Client: The target is the DUF1700 domain-containing protein from Pediococcus acidilactici: MHEYIDELKSHLTELTAEEQLDVINFYTEYLADAGIETYAAAVDKLGTPVQLARKVLADYSIKASQTMDDTCAQT

The starting nanobody, numbered sequentially like the target, is: QVQLVESGGGLAQAGGSLRLSCAASGRTLSDYSMAWFRQPPGKEREFVAAGSRSSGRTYYADSVKGRFTISRDNAKNTVYLQMNSLKPEDTAVYYCAAAKDLFRLLLGNGLYWGQGTQVTVSS

Modelled complex:
């Protein structure tokens, strides 16, 4: 279980640390809710970590056009 | 169990400004990432802006970047969308949305939605 999630995180280095945590928290909860406890079952449901990471990165690219710089972080 | 209520919509002239508010109740906004979406007449609902709950990082659709600003006031449990340099194509029903994190907002998964507020921009 955590091996799948750790591998997924390793393919998300293009995202910020906060964005990586958001993704990791989502899929950790998803697998727990589905009762999926093995790496093989996770791959069967979601694809390999590399395949899933590609979909995640595409979602960020499609939905958000640009990351604001730090001066906009606290408005 | 968060309830969201938008306000501040209405009629504006092209080049004008409006500020939308989204008041939350039932839960504190500090636990949620917040976003604004809009649905133009005859079109699908589209992303406008989002703010994460922890870093204050903000994201904007290309069509509104530089003109709209999302912000929050945790003391008032309210999120805002400041809309400047309005154009007729900004005419839409604007929706406030909340989720546990930004990724859920982007997926449209597990969102809490407000009722929407109409913004109309005349030329």
């Amino acid at each position: 279980m955590h091996e799948y999630i750790d591998e997924l995180k390793s393919h998300l280095t293009e995202l910020t640390a906060e964005e990586q945590l958001d993704v990791i928290n989502f899929y950790t909860e998803y697998l727990a809710d589905a009762g999926i406890e093995t790496y093989a079952a996770a791959v069967d449901k979601l694809g390999t970590p590399v395949q899933l990471a590609r979909k995640v990165l595409a979602d960020y690219s499609i939905k958000a056009s640009q990351t604001m710089d730090d001066t906009c972080a606290q408005t | 169990q968060v309830q969201l209520v938008e306000s501040g919509g209405g009629l504006a002239q092209a080049g004008g400004s409006l500020r939308l508010s989204c008041a939350a109740s039932g839960r504190t906004l500090s636990d949620y990432s917040m976003a604004w979406f809009r649905q133009p007449p005859g079109k699908e609902r589209e992303f406008v802006a989002a703010g994460s709950r922890s870093s204050g990082r903000t994201y904007y659709a290309d069509s509104v970047k530089g003109r709209f600003t999302i912000s929050r006031d945790n003391a008032k449990n309210t999120v805002y969308l400041q809309m400047n340099s309005l154009k007729p194509e900004d005419t839409a029903v604007y929706y406030c949305a909340a989720a546990k994190d930004l990724f859920r907002l982007l997926l449209g998964n597990g969102l809490y939605w407000g009722q929407g507020t109409q913004v109309t921009v005349s030329s």

Consultant: Every structure and outcome here is a model's prediction, not an experimental finding.

Client: Were the binder to carry Leu102→Val and Phe103→Tyr in CDR3, how would it fare? Leu102 grazes target Asp22, while Phe103 nestles among target Asp22, Val23, Phe26, Tyr27, Val56 and Tyr60.

Consultant: Likely far better than the start, making this the current lead. Val102 still grazes target Asp22. Tyr103 keeps most of the ring's contacts, reaches target Asp59 and hydrogen-bonds to target Tyr27. Its hydroxyl plausibly anchors the ring between the helices, though neither replacement is tested alone.

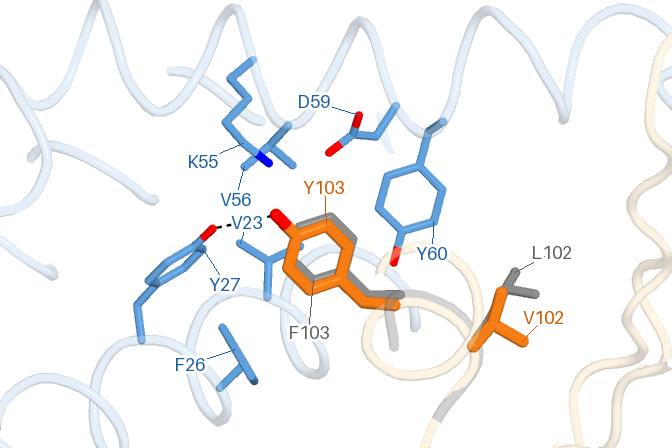
Phe103→Tyr and Leu102→Val, old side chains gray and new orange, with target residues including Phe26, Tyr27 and Tyr60 in blue. Dashes in these pictures mark polar contacts in a single prediction; the text counts only contacts that most of the models share.

Client: Do Ser54→Gly in CDR2 and Asn109→Arg in CDR3 improve binding over the current lead? Ser54 hydrogen-bonds to target Glu18, and Asn109 brushes target Phe26.

Consultant: Yes, predicted binding improves, and both carry forward. Gly54 bonds to target Glu18 through its backbone, while Arg109 only brushes target Phe26. Glycine may ease the turn, or arginine may complement this acidic surface.

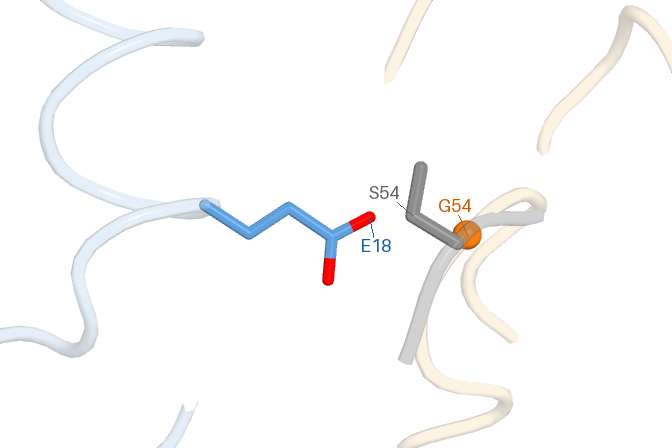
Ser54→Gly with target Glu18.

Client: Imagine Arg53→Val in CDR2 with Tyr103→Arg. Arg53 skims target Glu18, and Tyr103 fills the pocket around target Phe26 and Tyr27. How would affinity compare?

Consultant: Predicted affinity is much lower than the current lead's, and no reliable pose emerges. Putting a charge into that largely hydrophobic pocket is a likely cause.

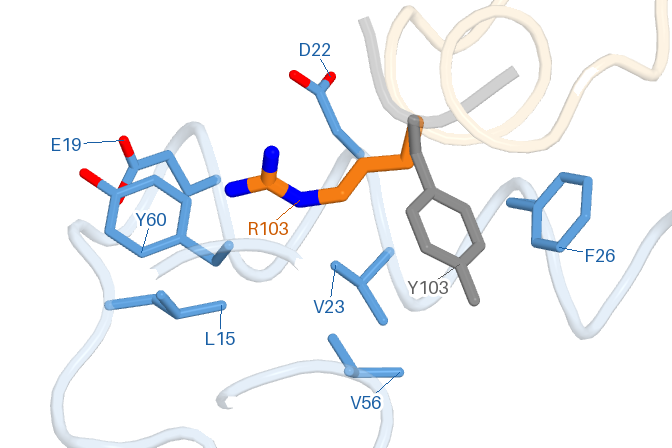
Tyr103→Arg with target Asp22, Val23, Phe26 and Tyr60.

Client: How would Tyr59→Leu in CDR2 with Tyr103→Lys, again in the pocket, fare? Tyr59 hydrogen-bonds to target Glu19 and rests against target Tyr60 and Ala64.

Consultant: Likely far worse than the current lead. The binder cannot be placed with confidence, perhaps because two rings and their hydrogen bonds disappear together.

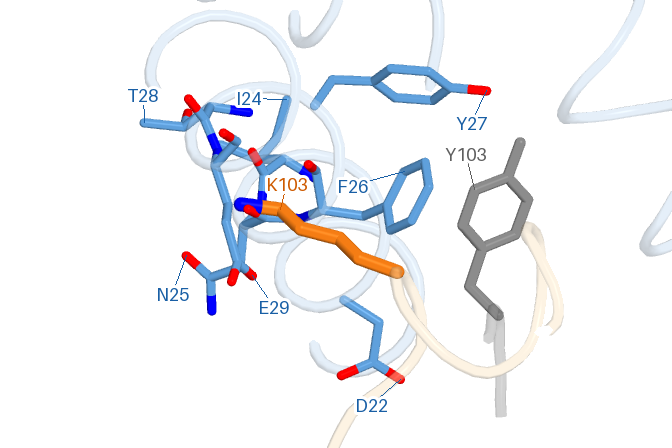
Tyr103→Lys, overlaid on the earlier pose, with target Asp22, Phe26 and Tyr27.

Client: Do Ser55→Thr in CDR2 and Arg104→Ser in CDR3 improve binding? Ser55 bonds to target Glu18 through backbone and side chain. Arg104 lies against target Phe26 and forms a salt bridge with target Glu29.

Consultant: No, predicted binding declines sharply, with no dependable pose. Serine lacks arginine's reach and charge, though threonine's added methyl could also disturb CDR2.

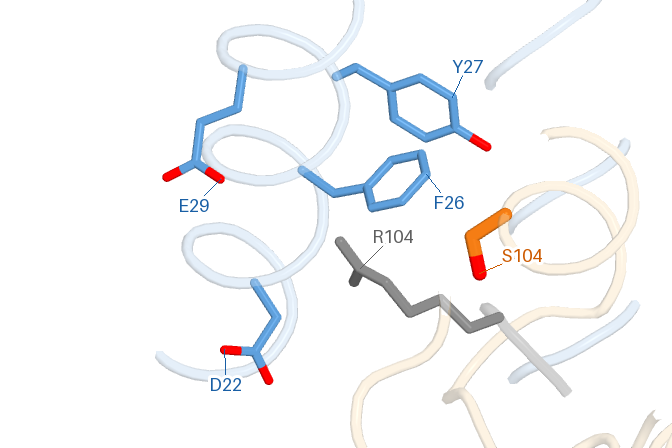
Arg104→Ser with target Phe26 and Glu29.

Client: Imagine Leu29→Ile in CDR1 with Asp101→Ser and Gly110→Ala in CDR3. Only Asp101 makes steady contact, against the similarly charged target Asp22. How would affinity compare?

Consultant: Predicted affinity is roughly unchanged, so the current lead stays. Ser101 still meets target Asp22, and binder Arg109 settles onto target Phe26. Removing the apparent repulsion brings no clear gain in this combination.

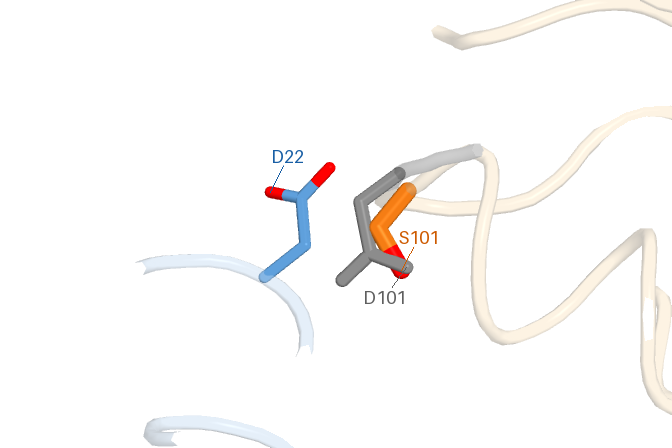
Asp101→Ser with target Asp22.

Client: How would a variant with Gly54→Ser and Tyr103→Ile fare? Gly54's backbone bonds to target Glu18, and Tyr103 bonds to target Tyr27 in the pocket.

Consultant: Likely far worse. Ser54 bonds to target Glu18, but binder Ser55 loses its backbone bond there. Ile103 gains a backbone bond to target Tyr60 yet loses target Tyr27, Val56 and Asp59, suggesting that a short, branched side chain cannot span the pocket.

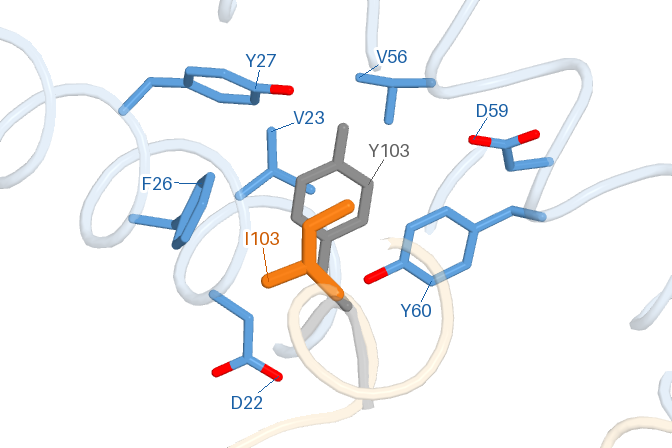
Tyr103→Ile with target Phe26, Tyr27, Val56 and Tyr60.

Client: Do Arg53→His and Asp101→Tyr improve binding? Arg53 lightly touches target Glu18, and Asp101 sits against target Asp22.

Consultant: No, computed binding falls steeply. Tyr101 spreads onto target Asn25 and Phe26 and bonds to target Glu29, while His53 has no steady contact and binder Gly54 loses its bond to target Glu18. The bulky ring may gain its contacts at the expense of CDR2's fit.

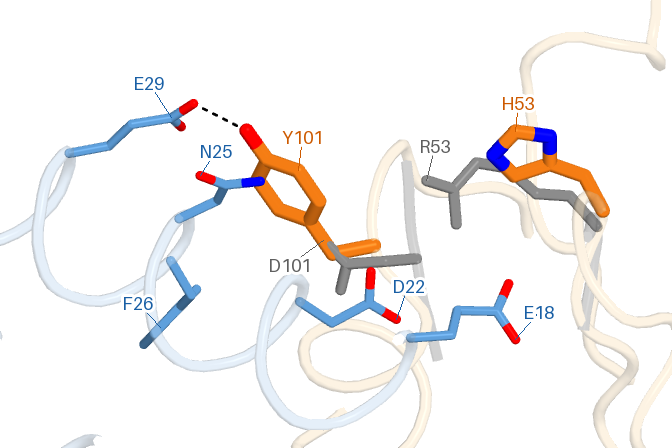
Asp101→Tyr and Arg53→His with target Glu18, Asp22, Phe26 and Glu29.

Client: Imagine Asp101→Arg, Tyr103→Ile and Gly110→Ala. Asp101 meets target Asp22, Tyr103 occupies the pocket, and Gly110 has no lasting contact. How would affinity compare?

Consultant: Expected affinity is much lower, and the pose is uncertain. Arginine might attract target Asp22, but losing the tyrosine probably outweighs any benefit.

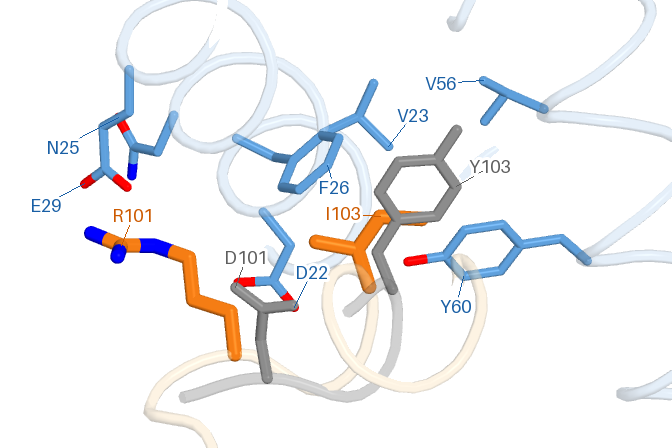
Tyr103→Ile and Asp101→Arg with target Asp22, Phe26 and Tyr60.

Client: How would Ser52→Met in CDR2, Asp101→Asn and Arg104→Trp fare? The old residues respectively bond to target Glu18, touch target Asp22, and engage target Phe26 and Glu29.

Consultant: Likely far worse. Asn101 bonds to target Asp22's backbone, and Trp104 keeps target Phe26 but forms no salt bridge. Met52 leans on target Glu18 and Glu19 without hydrogen bonding, and binder Gly54 and Ser55 lose their backbone bonds to that Glu18. Hydrophobic bulk seems a poor substitute for these polar links.

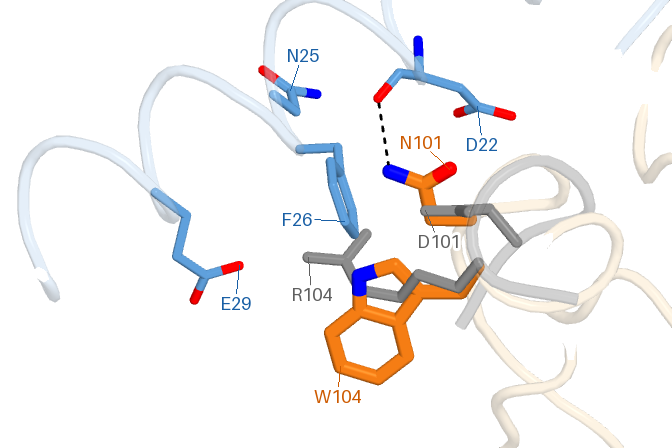
Arg104→Trp and Asp101→Asn with target Asp22, Phe26 and Glu29.

Client: Does Tyr59→Glu with Leu106→Val in CDR3 improve binding? Both old residues touch target Tyr60, and Tyr59 also bonds to target Glu19.

Consultant: No, modelled binding drops greatly, leaving no trustworthy pose. Glutamate may repel target Glu19, and valine may fall short of target Tyr60.

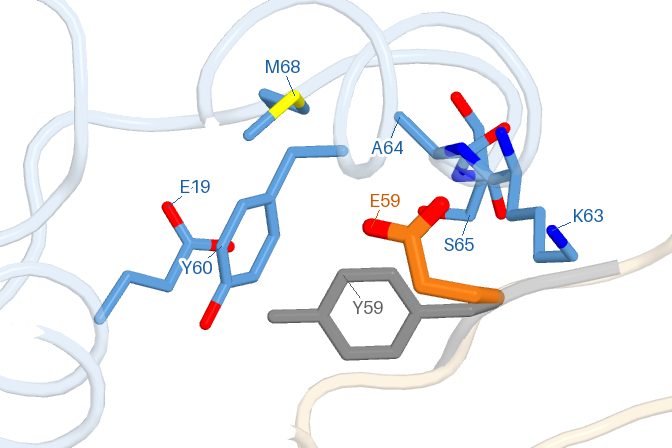
Tyr59→Glu, overlaid on the earlier pose, with target Glu19, Tyr60 and Ala64.

Client: Imagine Tyr59→Phe, Arg104→Phe and Leu106→Tyr, where the old partners include target Glu19, Glu29 and Tyr60, respectively. How would affinity compare?

Consultant: It is predicted to be far lower, with no settled placement. The phenylalanines cannot supply the hydrogen bond or salt bridge to those glutamates, and Tyr106 might add crowding.

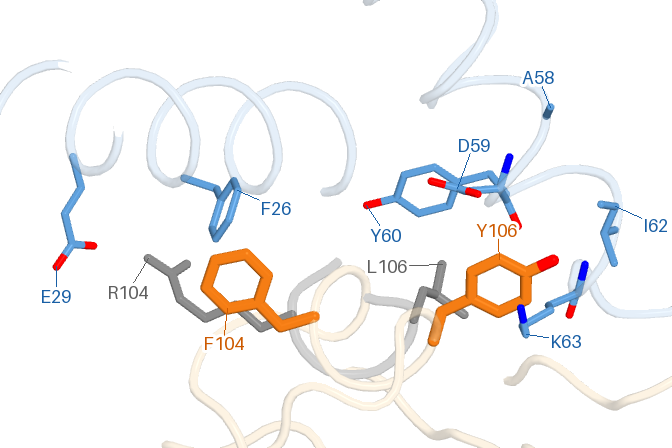
Arg104→Phe and Leu106→Tyr, overlaid on the earlier pose, with target Phe26, Glu29 and Tyr60.

Client: How would Asp101→Ile and Arg109→Lys fare? Asp101 adjoins target Asp22, and Arg109 grazes target Phe26.

Consultant: Likely far worse than the current lead. Ile101 touches target Asp22 and Phe26, while Lys109 makes no steady contact. These modest changes don't explain so large a drop.

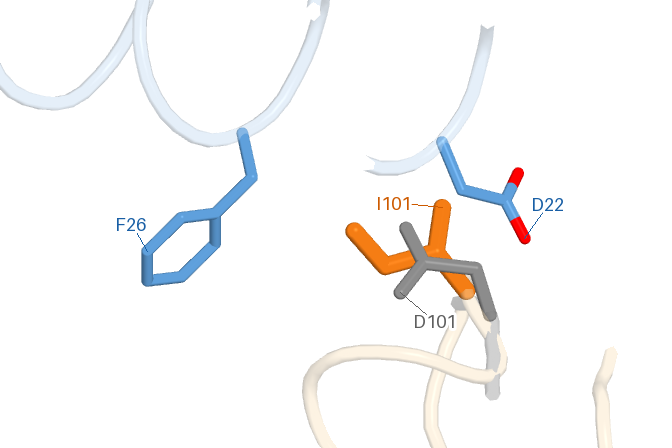
Asp101→Ile with target Asp22 and Phe26.

Client: Do Arg57→Pro in CDR2, Tyr59→Trp and Leu106→Trp improve binding? Arg57 forms a salt bridge with target Glu19 and touches target Met68. Tyr59 bonds to the same glutamate and, like Leu106, contacts target Tyr60.

Consultant: No, predicted binding is far weaker, and no convincing pose appears. Proline removes the charge and may distort the loop, while two tryptophans may be too large.

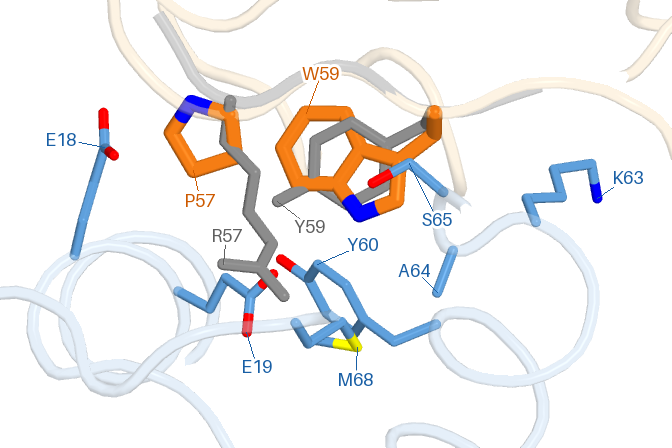
Tyr59→Trp and Arg57→Pro, overlaid on the earlier pose, with target Glu19, Tyr60 and Met68.

Client: Imagine Ser52→Asn and Arg57→Ile, at positions that hold target Glu18 and Glu19, respectively. How would affinity compare?

Consultant: Computed affinity is much lower. The binder docks differently, with Asn52 against target Asp59 and Ile57 just brushing it. The original links to the two glutamates probably help set its orientation.

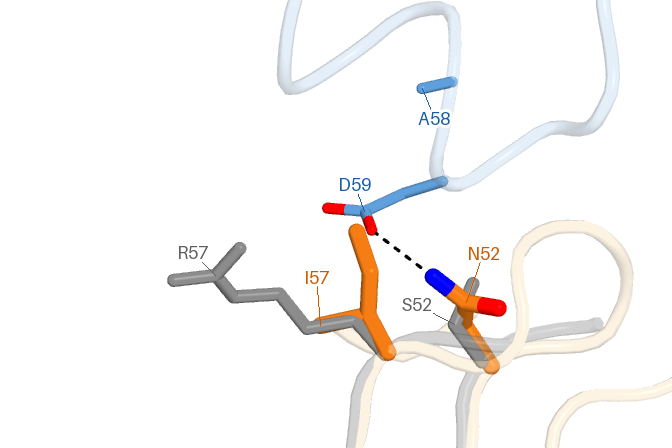
Arg57→Ile and Ser52→Asn, with the old binder overlaid on the new pose, beside target Ala58 and Asp59.

Client: How would Arg53→Ser, Asp101→Ser and Gly110→Ala fare? Arg53 skims target Glu18, Asp101 abuts target Asp22, and Gly110 has no steady partner.

Consultant: Likely better, and this variant becomes the current lead. Ser101 meets target Asp22 without like-charge repulsion, binder Arg109 settles onto target Phe26, and Ser53 and Ala110 make no steady contact. The latter two replacements gave no clear gain alongside Leu29→Ile, so Ser53 may help or Ile29 may have masked a benefit. The contacts don't say which.

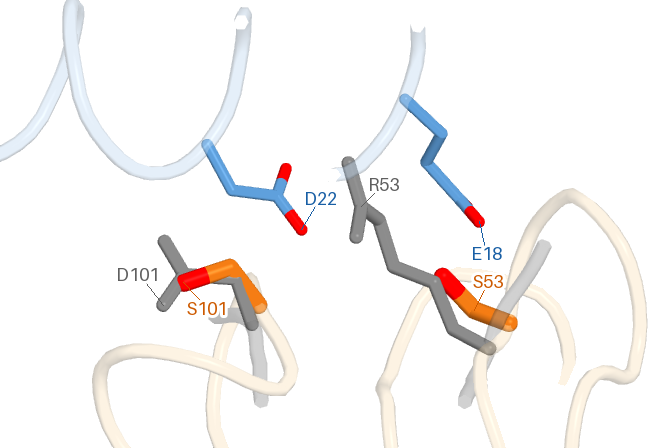
Asp101→Ser and Arg53→Ser with target Glu18 and Asp22.

Client: Do Gly54→Lys, Tyr59→Arg and Arg109→Ser improve on that lead's binding? Gly54 bonds to target Glu18, Tyr59 engages target Glu19, Tyr60 and Ala64, and Arg109 rests on target Phe26.

Consultant: No, predicted binding declines sharply. Arg59 forms a salt bridge with target Glu19, but Lys54 only grazes target Glu18 and Leu21, and Ser109 loses contact. The new bridge apparently cannot offset what is given up.

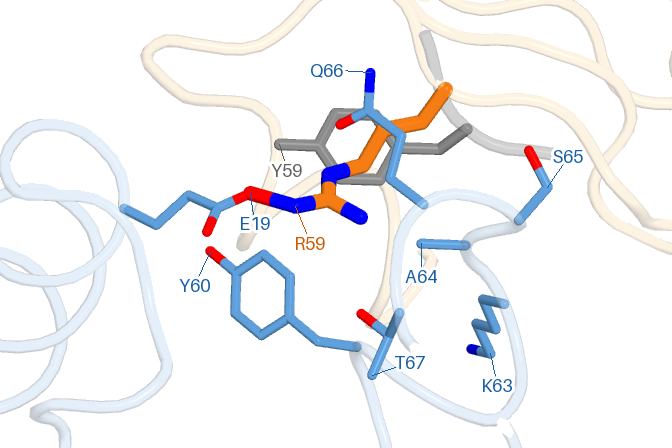
Tyr59→Arg with target Glu19, Tyr60 and Ala64.

Client: Which design is best overall?

Consultant: The one carrying Arg53→Ser, Ser54→Gly, Asp101→Ser, Leu102→Val, Phe103→Tyr, Asn109→Arg and Gly110→Ala. It is predicted to be far better than the start, with a confidently modelled interface: QVQLVESGGGLAQAGGSLRLSCAASGRTLSDYSMAWFRQPPGKEREFVAAGSSGSGRTYYADSVKGRFTISRDNAKNTVYLQMNSLKPEDTAVYYCAAAKSVYRLLLGRALYWGQGTQVTVSS

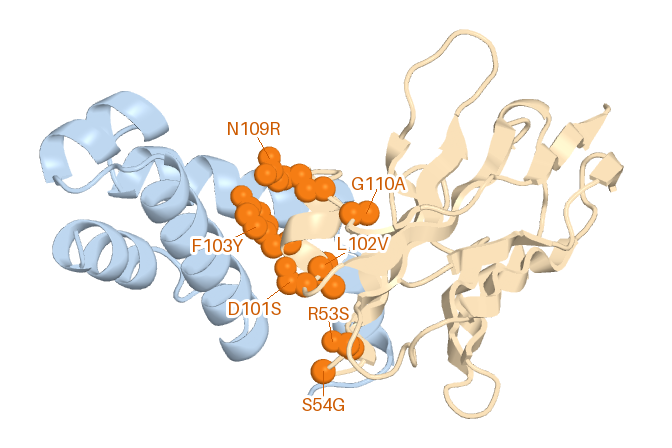
The final complex, target pale blue and binder pale orange, with side chains that differ from the start as orange spheres.

Client: What does this target want from a binder?

Consultant: The predictions favor a hydrophobic center flanked by partners for the target's acids. In CDR3, that means tyrosine at 103, filling the pocket and bonding to target Tyr27 and Asp59, and arginine at 104, pairing with target Glu29. Binder Leu106 covers target Tyr60 and Lys63, while binder Leu107 and Arg109 cover target Phe26.

In CDR2, they favor small residues, Ser52, Gly54 and Ser55, hydrogen-bonding to target Glu18, with binder Arg57 and Tyr59 holding target Glu19. A small, neutral serine at 101 sits comfortably beside target Asp22.

They disfavor charged or branched aliphatic residues at 103, bulk at 52, 54 or 101, and giving up the polar links at 57, 59 or 104. Because every variant combines replacements, these preferences for single positions remain inferences.